# Side-chain swaps in a minibinder against a DUF930 domain-containing protein

The target is a DUF930 domain-containing protein from Hyphomicrobiales.

Target sequence: MKYASCPFAAGFIYIIATTNVFAINALETQQLEQLDTQTRLEQRCDIEAMERLHKDTKWSPDKVLAYAYSDPKTGHHSIKAEGAAFRAKGKWYHLSYNCIAEDNHITIKSFDYKIGKLIPRKNWEKHYLVP

Starting binder sequence: MNKLFFAVVSKTEFLLAKIAIKAGDKELYEKSKKSAEYLEKDRSDDIEVQNMMIKVLNEVLKQ

Co-folded model of the target and the binder:
């Protein structure tokens, strides 16, 4: 009944609700399109990492970097970042992720991650992790 | 909040910090850190600043 009680407003409501589940908004999409295609993929995947960590865990990262400990392995539309890191509440943690996007490098096809250990502060500068 | 802006500022900060550390340039390192903090705390909702930072990242990556 909810969708049957309005003409076709139920269809519009579901479309709006599903778009609200998507991670990025129209402004962010327009701004991503201004980046060259490889940079767009990198930034989009880091955003996905931040959002998934925020959504799935107690963490609310304010920084994610794909190549803190090693260069990621990249395909045409994919990034495998085994040496990533994220910062939350002033501390850096190891992160690995696998990110696959559509050809536009904005829509995410798949994203998997694993949270690693706290990175000792003595190692932050060596890996260019800003406090 | 604009999630892309925070990602762009963080990546720019990382790249500049790397340059500064490799060059032994403590002033550049401290400026990059202070600039990122300012941008994130005080200018994150300013669309003109957001677009400026996108251009900055593109320029840094050309290096």
């Amino acid at each position: 009944m909810k969708y049957a009680s309005c003409p076709f407003a139920a269809g519009f409501i579901y479309i709006i609700a599903t778009t609200n589940v998507f991670a990025i908004n129209a402004l962010e999409t327009q701004q991503l399109e201004q980046l060259d295609t490889q940079t767009r993929l990198e930034q989009r995947c880091d955003i996905e990492a931040m959002e998934r960590l925020h959504k799935d865990t107690k963490w609310s990262p304010d920084k994610v970097l794909a190549y803190a400990y090693s260069d990621p392995k990249t395909g045409h539309h994919s990034i495998k970042a085994e040496g990533a890191a994220f910062r939350a509440k002033g501390k850096w943690y190891h992160l690995s992720y696998n990110c696959i996007a559509e050809d536009n490098h904005i829509t995410i096809k798949s994203f998997d991650y694993k949270i690693g250990k706290l990175i000792p502060r003595k190692n932050w500068e060596k890996h260019y992790l800003v406090p | 909040m604009n999630k892309l802006f925070f990602a762009v500022v963080s990546k720019t900060e990382f790249l500049l910090a790397k340059i500064a550390i490799k060059a032994g340039d403590k002033e550049l390192y401290e400026k990059s850190k202070k600039s990122a903090e300012y941008l994130e705390k005080d200018r994150s909702d300013d669309i003109e600043v957001q677009n400026m930072m996108i251009k900055v990242l593109n320029e840094v990556l050309k290096q």

All structures and binding outcomes described here are computational predictions, and none has been measured.

## 1. L4W

Swapping L4 in binder helix 1 for tryptophan makes predicted binding much weaker than that of the starting design, the initial reference. The leucine nestles among target Q31, L32, Q43 and I47, whereas the variant cannot be placed reliably on the target. The indole ring is probably too large for this space between helices.

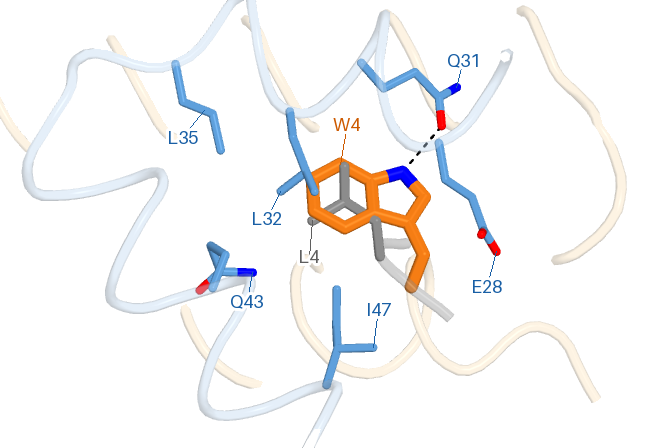
L4W with target E28, Q31, L32, L35, Q43 and I47, showing the old side chain in gray, the new one in orange and target residues in blue. In every panel, a dashed line is a polar contact in that particular model; the discussion ignores those that don't recur across predictions.

## 2. S10R

With S10R in helix 1, predicted binding is weaker. The serine hydrogen-bonds to target K63; arginine instead bonds to the backbone of target D62 and lies against both residues. The binder also loses the A7 backbone hydrogen bond to target Q43 and the E40 salt bridge to target K63, suggesting that a long, positive side chain unsettles its surroundings.

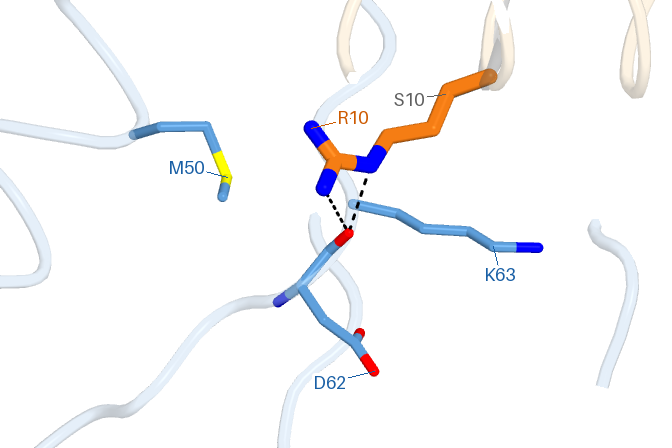
S10R beside target M50, D62 and K63.

## 3. K22M

K22M, in helix 1, leaves predicted binding about the same, and the swap is not kept. Lysine and methionine both merely graze target Y128, so the positive charge seems to contribute little here.

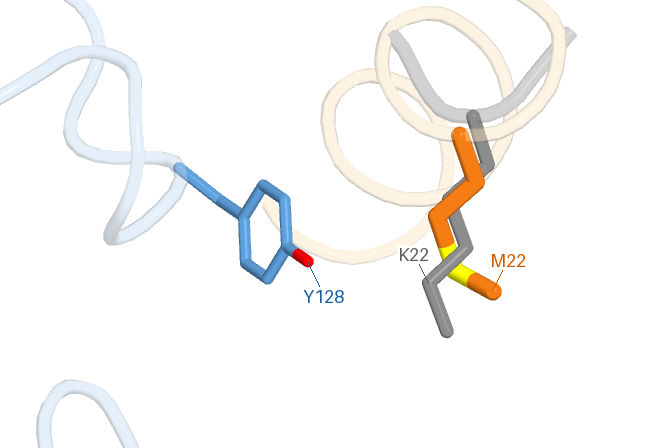
K22M shown with target Y128.

## 4. N51P

Predicted binding is much weaker for N51P in helix 3. The asparagine hydrogen-bonds to target Q31, while proline makes no consistent contact. Binder E40 gains a salt bridge to target R87, but binder S10 loses its hydrogen bond to target K63. Proline lacks a backbone NH, so it may distort the helix as well as removing a polar contact.

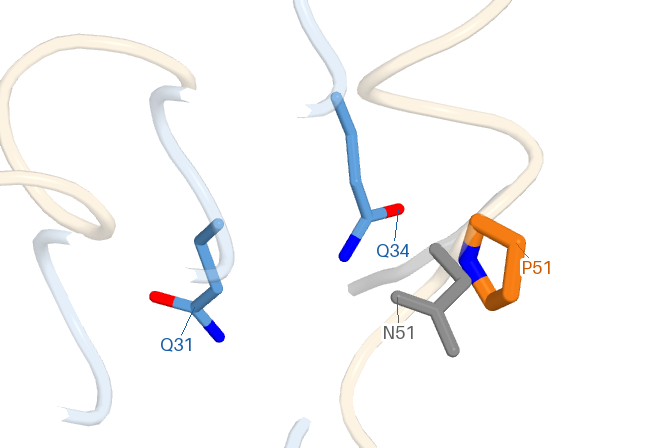
N51P near target Q31 and Q34.

## 5. S10I

The helix 1 swap S10I sharply weakens predicted binding. Isoleucine rests against target K63 and L65 but cannot reproduce the serine's hydrogen bond to K63. Taken with S10R, this suggests that the position suits a small polar side chain and that added packing does not compensate for replacing it.

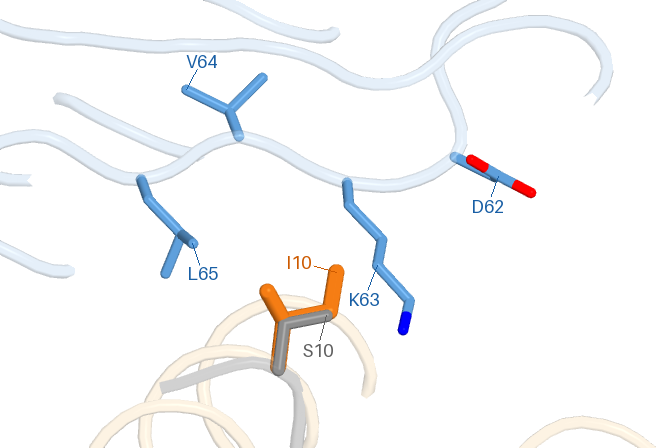
S10I alongside target D62, K63, V64 and L65.

## 6. L15V

Shortening L15 to valine in helix 1 has little effect on predicted binding, and the reference stands. The leucine only brushes target Y67, and valine has no stable contact, consistent with a position at the margin of the interface.

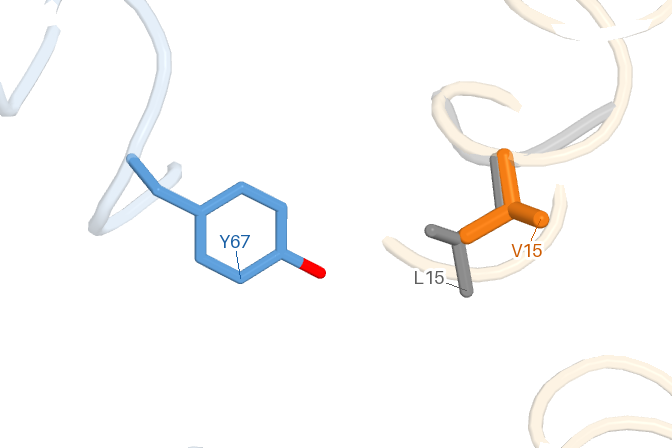
L15V shown with target Y67.

## 7. I47V

The I47V variant, altered in binder helix 3, roughly matches the reference in predicted binding and is not carried forward. Both side chains sit against target L27. Valine apparently preserves this hydrophobic contact well enough with one carbon fewer.

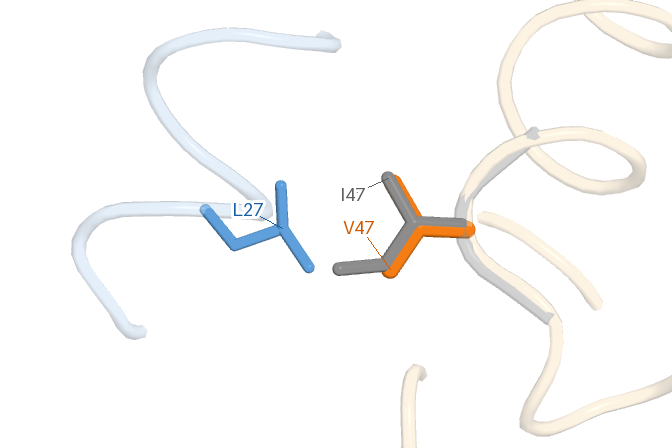
Binder swap I47V next to target L27.

## 8. A7Q

Predicted binding is essentially unchanged by A7Q in helix 1, so alanine stays. The alanine makes a backbone hydrogen bond with target Q43; glutamine instead reaches target M50 and V64 and hydrogen-bonds to the V64 backbone. Binder S10 also loses its hydrogen bond to target K63, and the gains and losses may cancel.

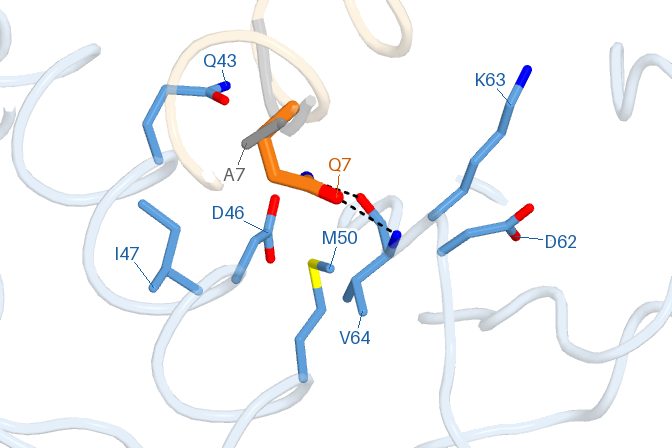
A7Q among target Q43, D46, I47, M50, D62, K63 and V64.

## 9. F14D

Replacing F14 in helix 1 with aspartate gives far weaker predicted binding. The phenyl ring lies against target L65, Y67 and Y128, and the variant has no dependable binding geometry. This largely aromatic patch probably needs a broad nonpolar partner, and burying a short, charged side chain there would be costly.

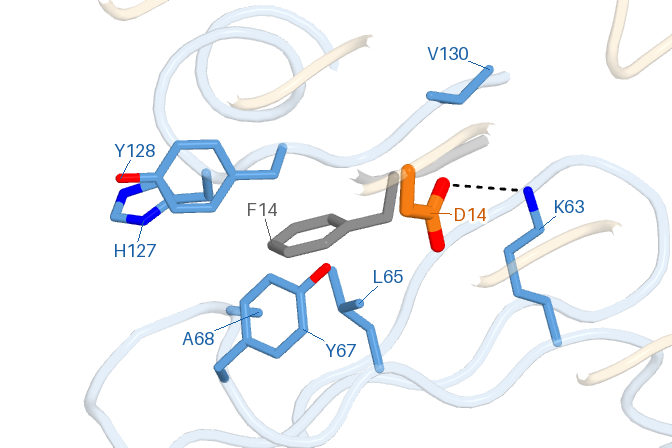
F14D with target K63, L65, Y67, A68, H127, Y128 and V130.

## 10. A7V

A7V, in helix 1, makes predicted binding stronger, and this variant becomes the reference. Valine retains the backbone hydrogen bond to target Q43 and adds packing against target Q43, D46 and I47. The gain comes although binder L4 loses contact with target Q43 and binder S10 loses its hydrogen bond to target K63. A compact branched side chain seems to fill space against the target helix, whereas the longer glutamine gives up the Q43 bond.

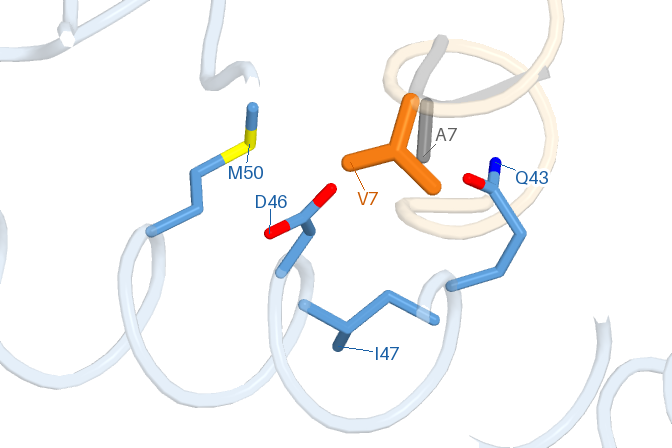
A7V beside target Q43, D46, I47 and M50.

## 11. K22W

Adding K22W to helix 1 of the A7V reference weakens predicted binding. The lysine's marginal contact with target Y128 disappears, and tryptophan finds no lasting partner, although binder K3 gains a salt bridge to target E51. The contacts do not explain the decline. Because methionine is tolerated here, bulk is a likelier cause than lost charge.

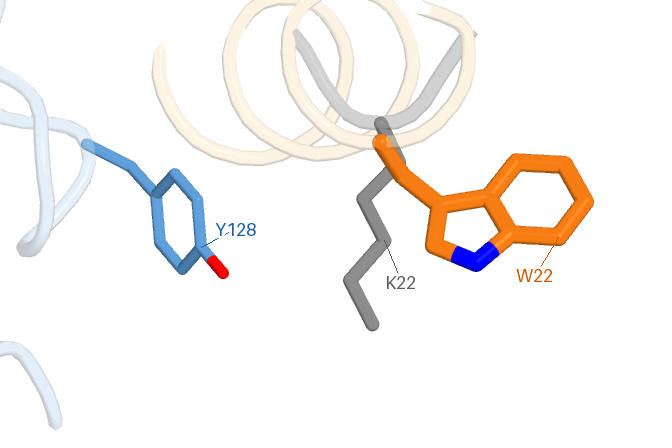
K22W shown with target Y128.

## 12. I21E

For I21E in helix 1, predicted binding stays about level, and the reference keeps isoleucine. That residue touches target E125 and Y128. Glutamate loses the former but both packs against and hydrogen-bonds to Y128, which binder A17 now also meets. These additions may offset the loss of hydrophobic surface.

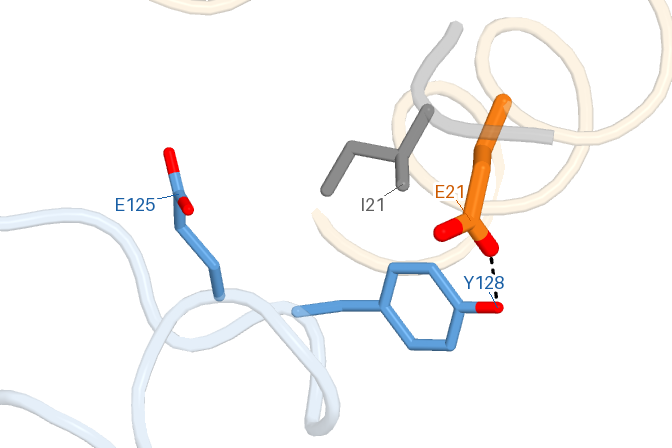
I21E near target E125 and Y128.

## 13. L61M

L61M, near the end of helix 3, makes no appreciable difference to predicted binding and is not retained. Leucine rests on target T39, while methionine scarcely reaches it, so this contact appears to matter little.

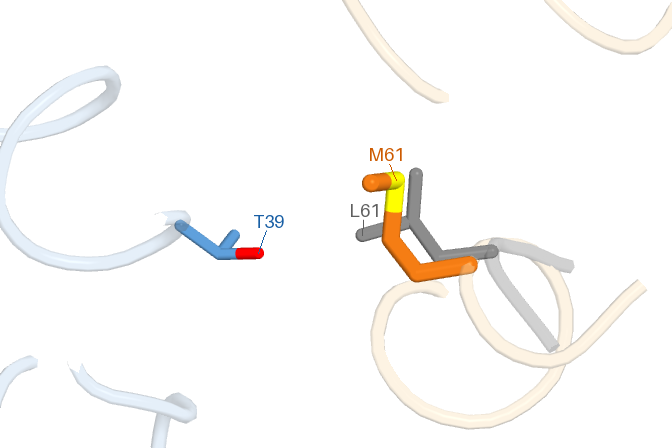
L61M shown with target T39.

## 14. K18Y

Predicted binding becomes much weaker with K18Y in helix 1. The lysine lies against target Y128, but the variant's placement is too uncertain to assign contacts. A rigid ring may crowd a site that accommodates a flexible chain, or the positive charge may be useful beside the target's aromatic ring.

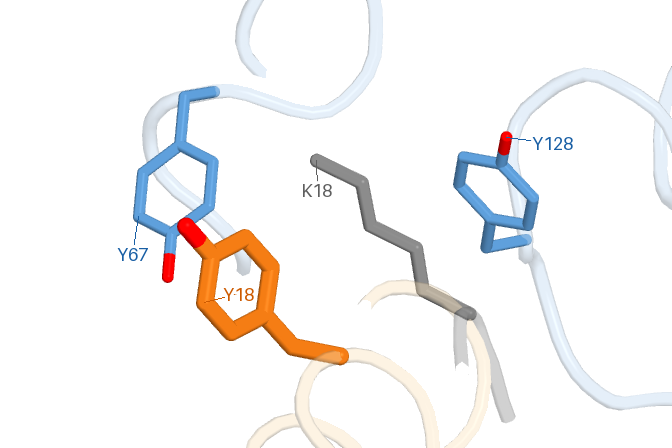
K18Y, laid onto the reference pose, with target Y67 and Y128.

## 15. Q50D

The helix 3 swap Q50D yields far weaker predicted binding. Glutamine hydrogen-bonds to target Q31, as do binder N2 and N51, whereas the variant has no well-defined position on the target. Aspartate is shorter, negatively charged and lacks the amide's hydrogen-bond donor, any of which could disrupt this polar cluster.

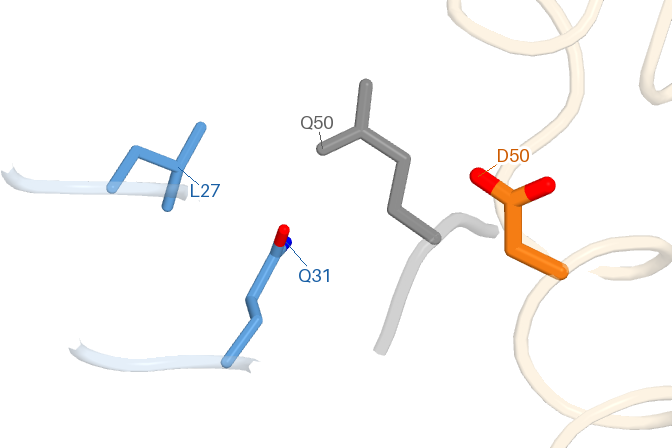
Q50D, laid onto the reference pose, with target L27 and Q31.

## 16. A17L

With A17L in helix 1, predicted binding is stronger, and the swap joins A7V in the reference. Alanine only skims target Y128 and V130, while leucine packs against Y128. Binder F14 gains contact with target A68, and binder S10 regains its hydrogen bond to target K63 while losing its packing there. The larger hydrophobic side chain plausibly fills a gap beside the tyrosine ring.

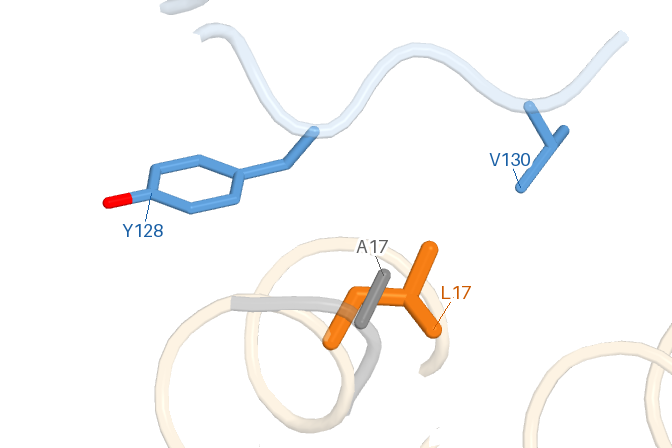
A17L next to target Y128 and V130.

## Final design and target preferences

The best design is A7V+A17L, with much stronger predicted binding than the starting design and a confidently modelled interface.

Final binder sequence: MNKLFFVVVSKTEFLLLKIAIKAGDKELYEKSKKSAEYLEKDRSDDIEVQNMMIKVLNEVLKQ

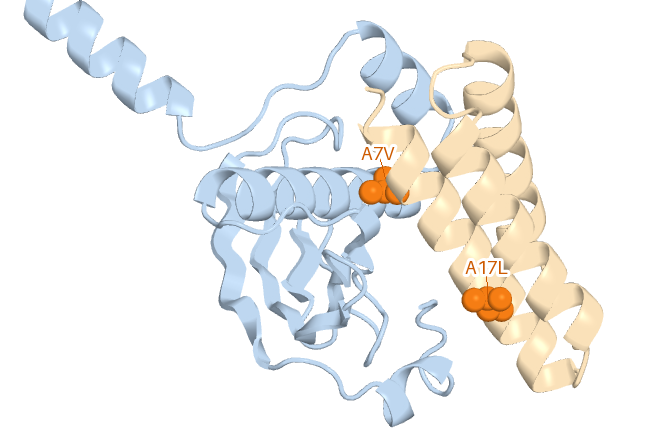
The final complex, with the target in pale blue, the binder in pale orange and the A7V+A17L side chains as orange spheres.

The predictions favor a binder whose first helix presents closely fitted hydrophobic side chains to two target patches. Against the target helices, they favor leucine at binder position 4 and valine at 7, both meeting target I47. Around target L65, Y67 and Y128, they favor phenylalanine at binder position 14 and leucine at 17, with a flexible lysine at 18.

The preferred polar groups are a small serine at binder position 10, facing target K63, and the amides of binder Q50 and N51, facing target Q31. The final model also has salt bridges from binder K11 to target E42 and from binder E13 and E40 to target K63, though no variant swaps these residues.

Binder positions 15, 21, 47 and 61 tolerate the swaps tried without a predicted gain. The predictions disfavor bulky aromatics at binder positions 4, 18 and 22, larger side chains at 10, aspartate at 14 or 50, and proline at 51.